A proline just past the target's first strand marked one edge of the site, which ran across neighbouring strands and loops to a helix bearing leucines and glutamines. The target was a RimJ/RimL family protein N-acetyltransferase from Cytophagales, and the binder was a 68-residue helical miniprotein. All complexes described here were models, and every binding outcome was a prediction drawn from them, not a measurement.

Target sequence: MITLAPLRPEHVGHFYRWIRDPEVIEYSLSAFQTMTTEAQIDDWFARTLRDDSSLNLGVFRQGTNELLGYAGISGISRLNQSGEYFIFLGERACWGQGVGTEVTKQVLVLGFTQLHLNRIMLTVSEPNVGGVRAYEKAGFRVEGRLREACLRNGQFHDKLIMSVLKAEW

Starting binder sequence: STEEYLRMLEEIAEALEEGPEEFTWSELAYYRYAFDQYAKPEERDTPAARRFLAAVDAALEKKRAKLQ

Here is the predicted structure of the unmutated complex.
Amino acid sequence: MITLAPLRPEHVGHFYRWIRDPEVIEYSLSAFQTMTTEAQIDDWFARTLRDDSSLNLGVFRQGTNELLGYAGISGISRLNQSGEYFIFLGERACWGQGVGTEVTKQVLVLGFTQLHLNRIMLTVSEPNVGGVRAYEKAGFRVEGRLREACLRNGQFHDKLIMSVLKAEW
Amino acid sequence: STEEYLRMLEEIAEALEEGPEEFTWSELAYYRYAFDQYAKPEERDTPAARRFLAAVDAALEKKRAKLQ
């Protein structure tokens, strides 16, 4: 249902639209929480296109040029052979359709086979039951809990630490 | 078509042989992944594929060595 491929300069316009959508931004990556102008988005996107320390790939609807978001692996440690998975789906029409699980599975293939990682982790707010289930379907397992690590709707909630090891994959 | 795909692999290989530093980590990882996922059986054991894999795998190794 989706294809991963490199981001290109012409894709920046999608992020202008997504950043202005309050529902998209509420649950977005921390980088998007503070960007409010096209100049800030241009700057961030140019850095992302040239980023040689992380895996950053566009998420496209299969068989089309329709960009749905981007995903990858950041915080890569060569010494520890580890990294942190991330995903951002800006097109709300694709939410709740298994896109997140499929993207996660494809990024794990890249991380284990092309980045030669042993461990890929993520954090997710515990109340995000749909996200937790999607990550479990992709092979992630809960390994820990960050007590009151997020503030949502005036309430502190735990974050779950989830991971997949190469040997389990 | 298969002919078009093999020509594309050779074009990527030539570009990598001339200037591997012009490619990002994400592009290289994608090219290698896409070959593994999508190349047809008859496309895998070809001179184009061998040249492409040699060039992209060398470039990936160089990028991996520079991490951290």
């Amino acid at each position: 249902m989706i294809t991963l491929a490199p981001l290109r300069p012409e894709h920046v316009g999608h992020f202008y639209r997504w950043i202005r959508d309050p529902e998209v931004i509420e649950y977005s990556l921390s980088a998007f929480q503070t960007m409010t102008t096209e100049a800030q988005i241009d700057d961030w996107f140019a850095r992302t296109l040239r980023d040689d320390s992380s895996l950053n790939l566009g998420v496209f609807r299969q068989g089309t040029n329709e960009l749905l978001g981007y995903a990858g692996i950041s915080g890569i440690s060569r010494l520890n052979q580890s990294g942190e998975y991330f995903i951002f789906l800006g097109e709300r029409a694709c939410w709740g359709q298994g896109v997140g699980t499929e993207v996660t599975k494809q990024v794990l293939v890249l991380g284990f086979t092309q980045l030669h990682l042993n461990r890929i982790m993520l954090t997710v707010s515990e109340p995000n039951v749909g996200g937790v289930r999607a990550y479990e379907k992709a092979g992630f397992r809960v390994e820990g809990r960050l007590r009151e690590a997020c503030l949502r709707n005036g309430q502190f909630h735990d974050k779950l630490i989830m991971s997949v090891l190469k040997a389990e994959w | 078509s298969t002919e078009e795909y093999l020509r594309m692999l050779e074009e990527i290989a030539e570009a990598l042989e001339e200037g591997p530093e012009e490619f990002t980590w994400s592009e290289l990882a994608y090219y290698r992944y896409a070959f593994d996922q999508y190349a047809k059986p008859e496309e895998r054991d070809t001179p184009a594929a061998r040249r492409f894999l040699a060039a992209v795998d060398a470039a990936l190794e160089k990028k991996r060595a520079k991490l951290q």

The binder met the target through its second and third helices. Each design added mutations to the working design, meaning the best binder so far, and was compared with it.

Design 1 carried Y30Q/L67I. Y30, on helix 2, had packed against target L4, A5 and P6, while L67, in the C-terminal tail, had grazed target D52, S53, I76 and R78. The design was far inferior by the score and gave no reliable pose. Glutamine probably covered the nonpolar patch poorly, although L67I may have contributed.

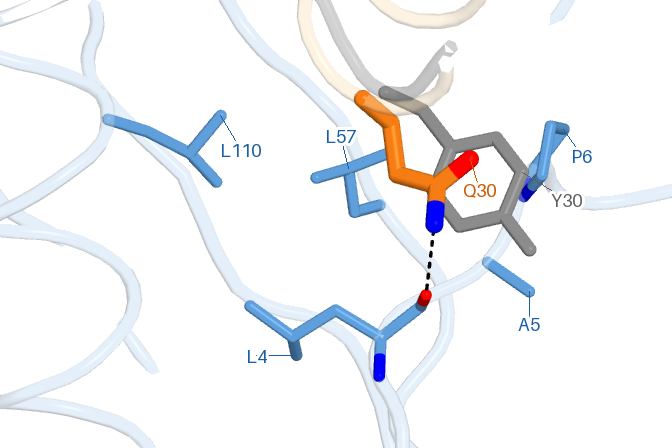
Y30Q near target L4, A5 and P6, with the old side chain in gray, the new one in orange and target residues in blue. Throughout, dashed lines are the polar contacts of just the one model drawn; the text counts only contacts that most of the models share.

Design 2 combined E10D/Q68K. E10, on helix 1, had made no persistent target contact, and the terminal Q68 had brushed the target loop from I76 to L79. This pair outperformed the starting binder in silico and became the working design. D10 stayed off the interface, while K68 formed a backbone-to-backbone hydrogen bond with target R78. That bond may have steadied the tail, but it did not involve the lysine side chain.

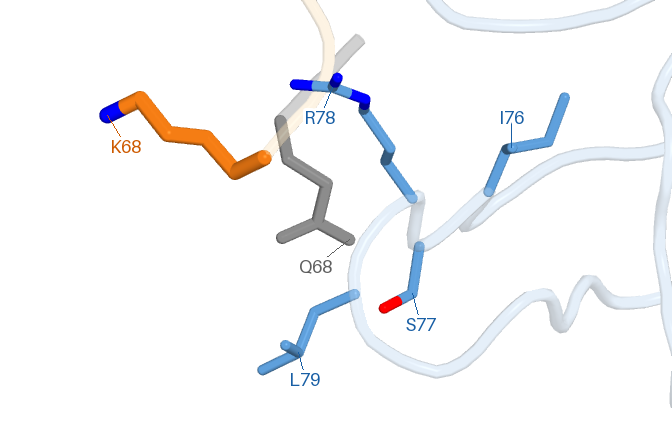
Q68K beside target I76, S77, R78 and L79.

In design 3, Y30F/D36S altered the ring lying on target L4, A5 and P6 and the helix 2 aspartate that hydrogen-bonded to target Q114. It underperformed in silico. F30 kept the packing, whereas S36 only skimmed Q114. The cost could have come from the missing tyrosine hydroxyl or the shorter reach of serine.

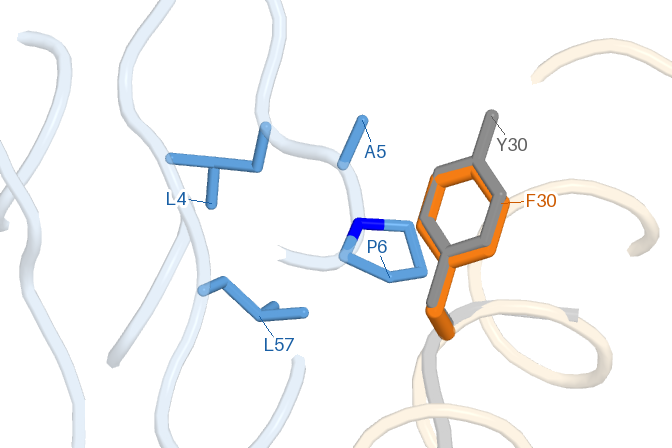
Y30F with target L4, A5, P6 and L57.

Design 4, F23L/Y30R, changed a loop residue in faint contact with target D52, along with the tyrosine on target L4, A5 and P6. It fell far below the working design by the score, and its placement was uncertain. Burying a charged arginine against nonpolar residues was a likely penalty, though F23L was not tested alone.

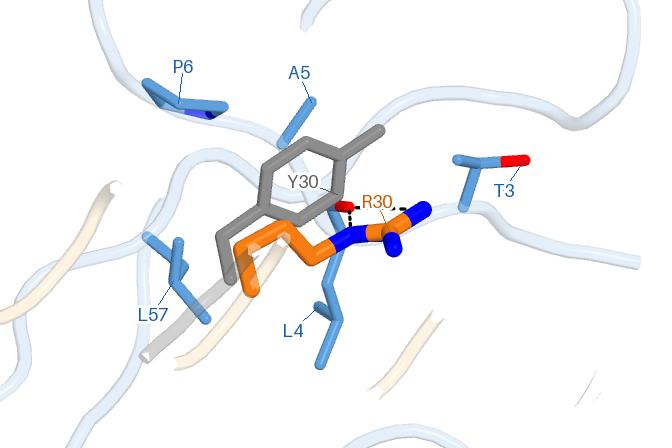
Y30R near target T3, L4, A5, P6 and L57.

Design 5 introduced A29K/L60I. A29, on helix 2, had lightly touched target L55, L110 and Q114, and L60, on helix 3, had just reached Q114. The result was markedly inferior by the score, with no dependable pose. A long, charged lysine may have fitted badly beside the target leucines, and β-branched isoleucine may have disturbed helix 3.

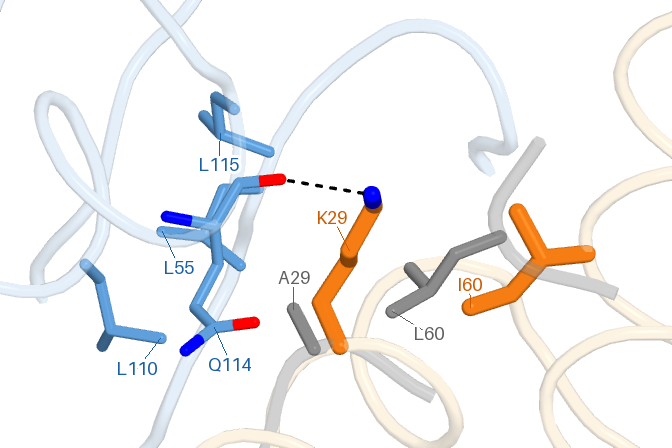
A29K and L60I near target L55, L110, Q114 and L115.

Design 6 carried E27I/L67M. E27, on helix 2, had packed on target P6 and formed a salt bridge with target R8, while L67 rested on target S53. The design underperformed heavily in silico and could not be placed with confidence. Isoleucine cannot pair with arginine, which offered one explanation, but the methionine's share was unknown.

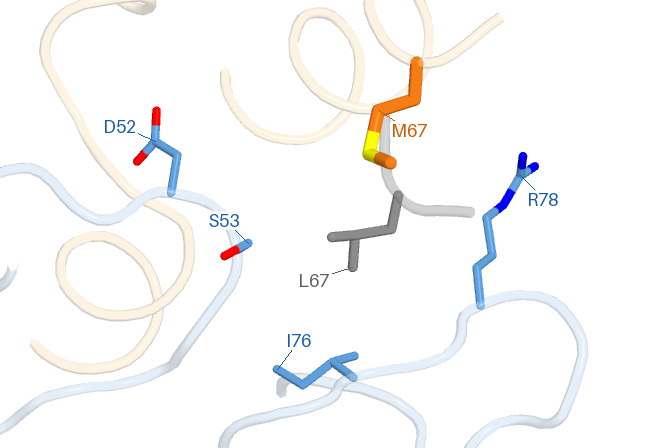
L67M laid onto the earlier design's pose, near target D52, S53, I76 and R78.

In design 7, the mutations were W25K/Y38T. W25, on helix 2, had packed against target D52 and L115 and made a backbone hydrogen bond to D52; Y38 had no lasting target contact. By the score the design was much inferior, and no trustworthy pose emerged. Lysine probably made a poor partner for L115 despite the nearby aspartate, though Y38T could also have weakened the binder's own helix.

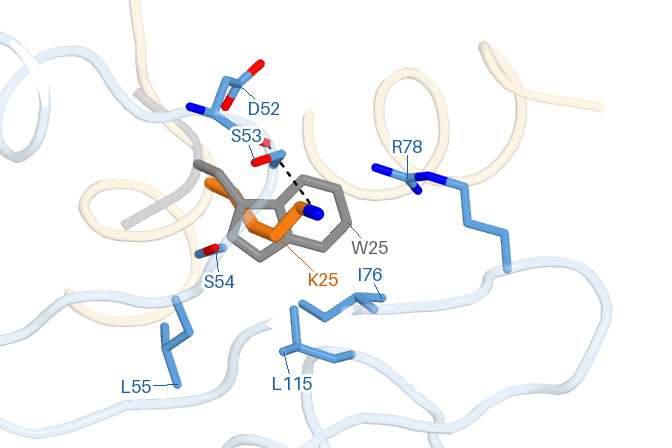
W25K near target D52, S53, S54, L55 and L115.

Design 8 paired S26L/Q37I on helix 2. S26 had hydrogen-bonded to the backbone of target N56, and Q37 had grazed target V109. The pair underperformed in silico. In a shifted pose, L26 packed on target S53, S54, I76 and L115, and I37 lost contact. Binder W25 moved from target D52 to R78, and binder E27 left target P6. The added packing apparently did not repay the loss of a small hydroxyl able to bond to the target strand.

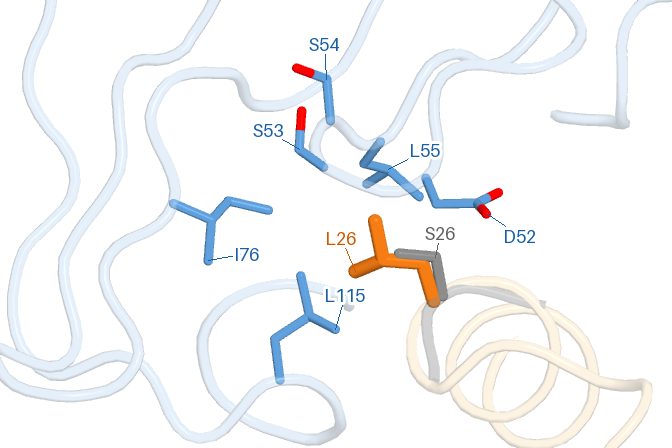
S26L with the old binder laid onto the new pose, near target S53, S54, I76 and L115.

Design 9, F23W/A29E, enlarged two residues with only glancing contacts, F23 at target D52 and A29 at target L55, L110 and Q114. It proved far inferior by the score. W23 held no contact, while E29 packed on target L55 and L115 and hydrogen-bonded to Q114. Meanwhile binder W25 lost target L115, and binder D36 and R64 lost their bonds to Q114. Glutamate seemed to displace existing partners while bringing charge against leucines.

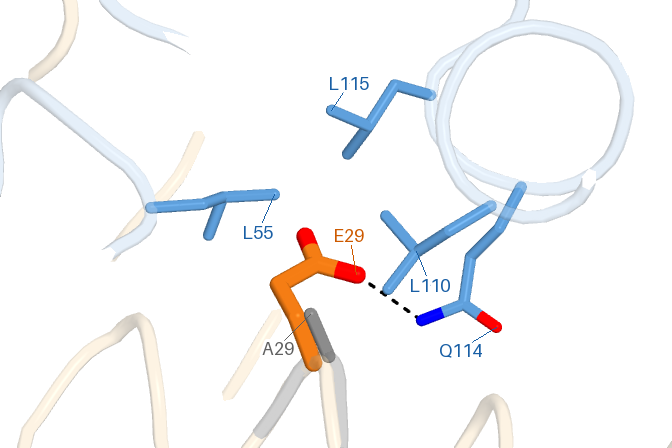
A29E among target L55, L110, Q114 and L115.

Design 10 introduced E27D/K68N, shortening the glutamate that engaged target P6 and R8 and the lysine whose backbone bonded to target R78. It underperformed the working design in silico. D27 kept the salt bridge but no longer packed on P6, N68 lost contact, and binder D36 lost its bond to target Q114. Retaining the charge alone thus appeared insufficient, although the losses could not be separated.

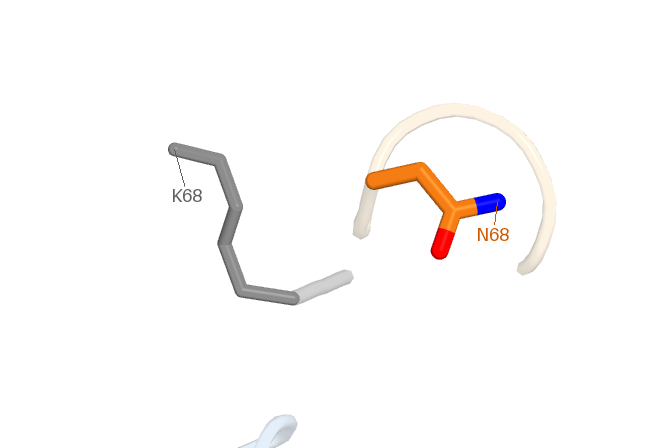
K68N with the old binder laid onto the new pose and no target residue close enough to be drawn.

Design 11 carried W25L/K68Q, changing the tryptophan on target D52 and L115 and returning the residue bonded to target R78 to its original glutamine. It outperformed the working design in silico by a wide margin and replaced it. L25 preserved the tryptophan's packing and backbone bond, and Q68 preserved the bond to R78. Binder R64 gained packing on target L115, while binder D36 lost its bond to target Q114. The smaller nonpolar leucine may have let the helices settle more closely around L115, though neither mutation was tested alone.

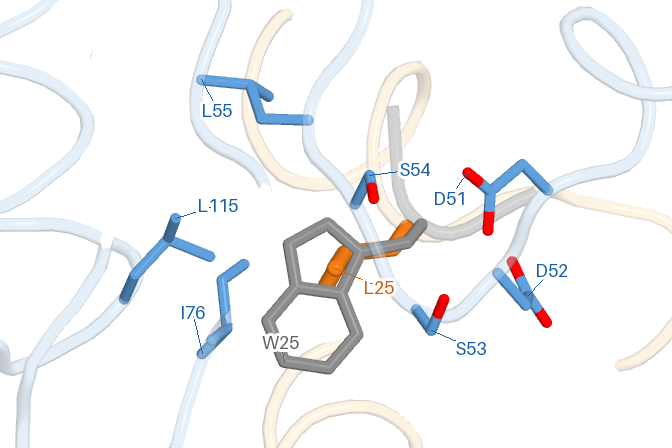
W25L near target D52, S53, S54, L55 and L115.

In design 12, E14Q/V56I altered positions on helices 1 and 3 that had no stable target contact. The design was about level with the working design by the score and was not retained. Both new residues also stayed off the interface, consistent with the lack of effect.

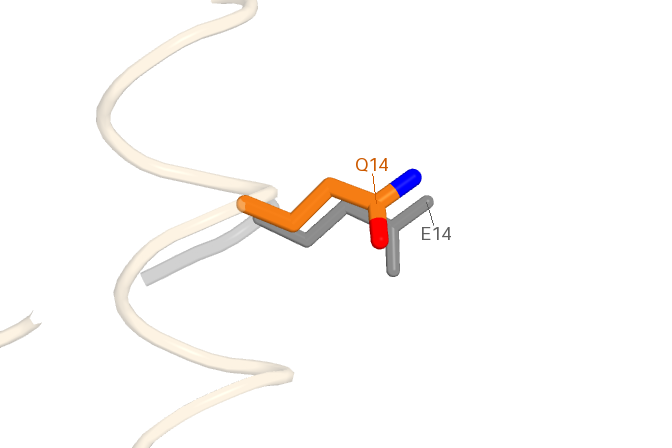
E14Q, with no target residue close enough to be drawn.

Design 13, E14Q/K62A, removed a charge from each of those helices, again at positions without steady target contact. It performed much like the working design in silico and was set aside. Neither Q14 nor A62 engaged the target, suggesting that these charges mattered little to predicted binding.

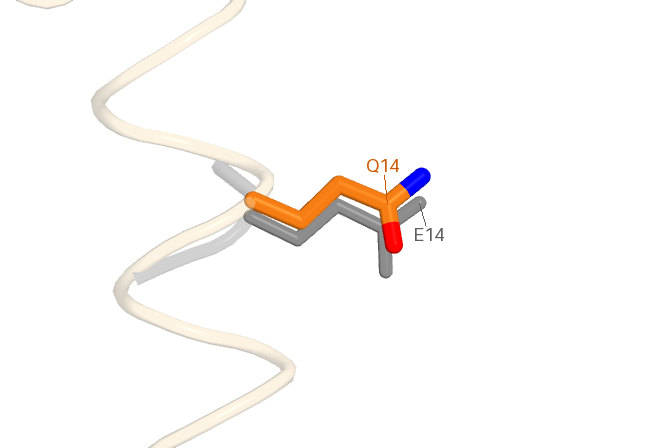
E14Q, shown without target residues because none lay close enough.

Design 14 combined Y30K/Q68M, replacing the ring on target L4, A5 and P6 and the residue bonded through its backbone to target R78. It underperformed severely in silico and lacked a credible pose. Methionine could still offer the same backbone groups, so suspicion fell mainly on lysine, which, like glutamine and arginine, put a flexible polar chain in place of the ring.

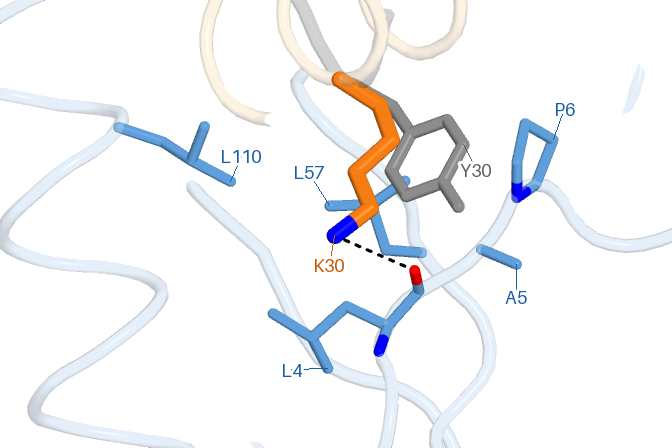
Y30K near target L4, A5, P6, L57 and L110.

Design 15 introduced L60I/Q68N. L60 had brushed target Q114, and Q68 had held the backbone bond to target R78. The score placed the design far below the working design, yet both contacts survived. Binder R64 switched its backbone partner from target Q114 to L115, binder D36 regained its bond to Q114, and binder L67 packed on target I76. These changes did not readily explain so large a drop, although each mutation had appeared earlier in an inferior design.

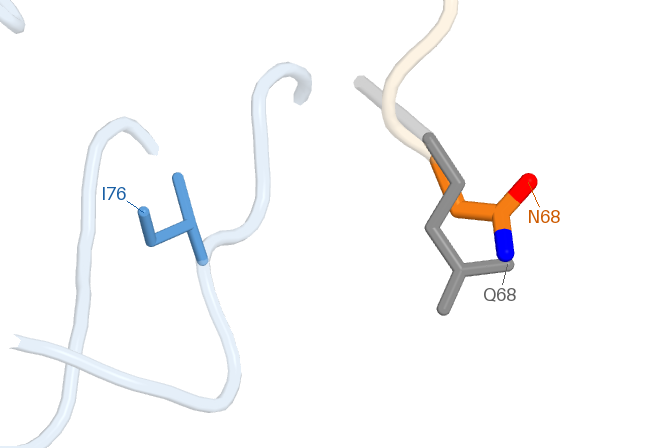
Q68N near target I76.

Design 16 carried S26E/Y33Q. S26 had hydrogen-bonded to the backbone of target S54 and N56, while Y33, further along helix 2, had bonded to target Q106 and packed on V109 and L110. The design was greatly inferior by the score. The binder adopted a different pose, with E26 and Q33 merely grazing target V142 and E126, respectively. Losing both the serine hydroxyl and the aromatic ring probably left too little to hold the original site.

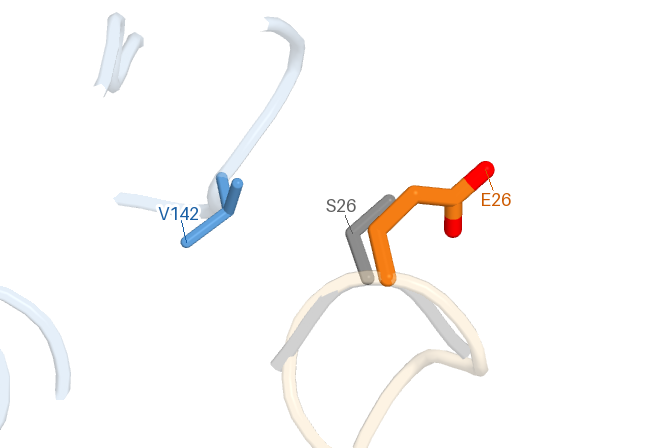
S26E with the old binder laid onto the new pose, near target V142.

In design 17, Y33L/D36Q replaced the tyrosine on target Q106, V109 and L110 and an aspartate that by then only skimmed target Q114. It underperformed in silico. L33 packed on target L4 and L110 without bonding to Q106, and Q36 made no steady contact. Binder Q37 took up a bond to Q106, but binder L25 slid from target D52 to S54, and binder S26 lost its bond to S54. Leucine seemingly supplied only the nonpolar part of tyrosine's role.

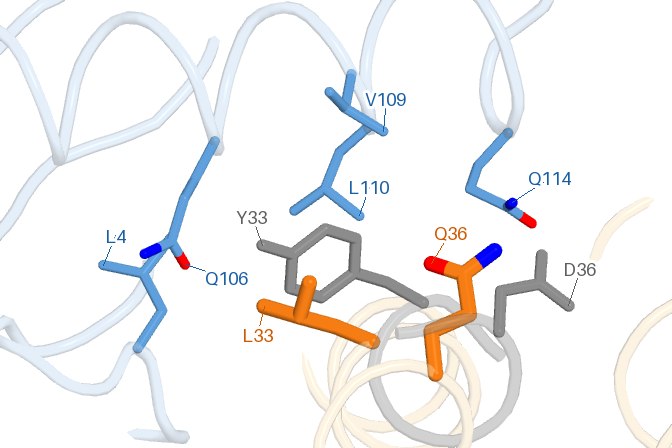
Y33L and D36Q with target L4, Q106, V109, L110 and Q114.

Design 18 paired D36H/R64E. D36 had lightly touched target Q114, and R64, on helix 3, had bonded to that residue's backbone while packing on target L115 and H116. The design was inferior by the score. H36 remained marginal and E64 only grazed target R78, Q114 and H116, although binder R32 gained bonds to Q114. Glutamate cannot donate a hydrogen bond to a backbone carbonyl, which probably contributed to the decline.

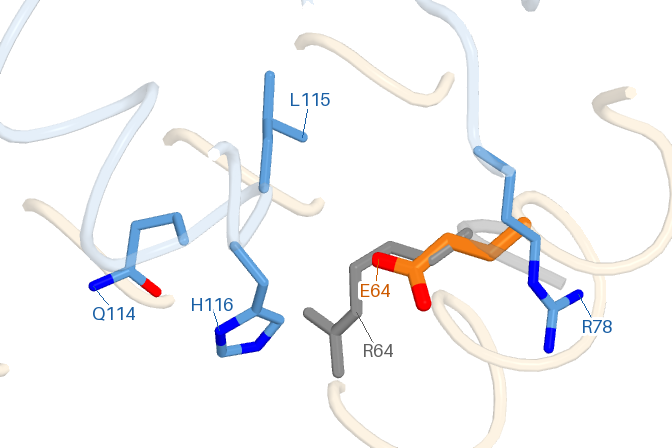
R64E near target R78, Q114, L115 and H116.

Design 11 was the best overall. It differed from the start only by E10D/W25L, was far superior to it by the score, and had a confidently predicted interface.

Final binder sequence: STEEYLRMLDEIAEALEEGPEEFTLSELAYYRYAFDQYAKPEERDTPAARRFLAAVDAALEKKRAKLQ

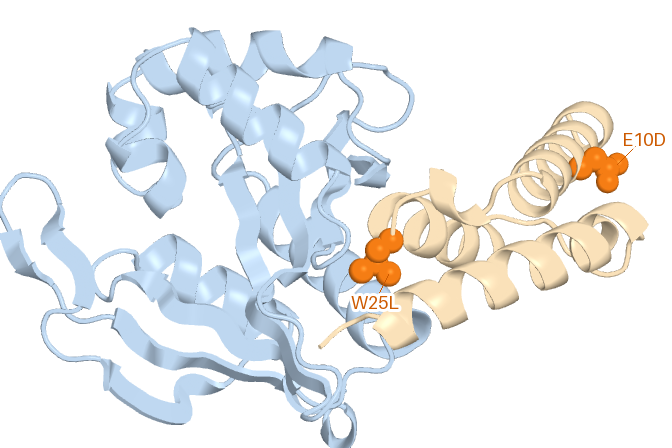
The final complex, with the target in pale blue, the binder in pale orange and the side chains that differ from the start as orange spheres.

The predictions favored an interface carried by binder helix 2, with the caveat that mutations were always tested in pairs. They favored a compact nonpolar leucine at 25 against target D52 and L115, a small serine at 26 bonding to the backbone of target S54 and N56, and glutamate at 27 reaching both target P6 and R8. Tyrosine was preferred at 30, over target L4, A5 and P6, and at 33, where it could bond to target Q106 while covering V109 and L110. Beyond helix 2, the favored design kept K63 paired with target D52, R64 against target Q114 to H116, and a tail bonded through its backbone to target R78. The predictions disfavored designs with lysine at 25, flexible polar or charged residues at 30, larger residues at 26, long charged residues at 29, isoleucine at 60, glutamate at 64 or asparagine at 68.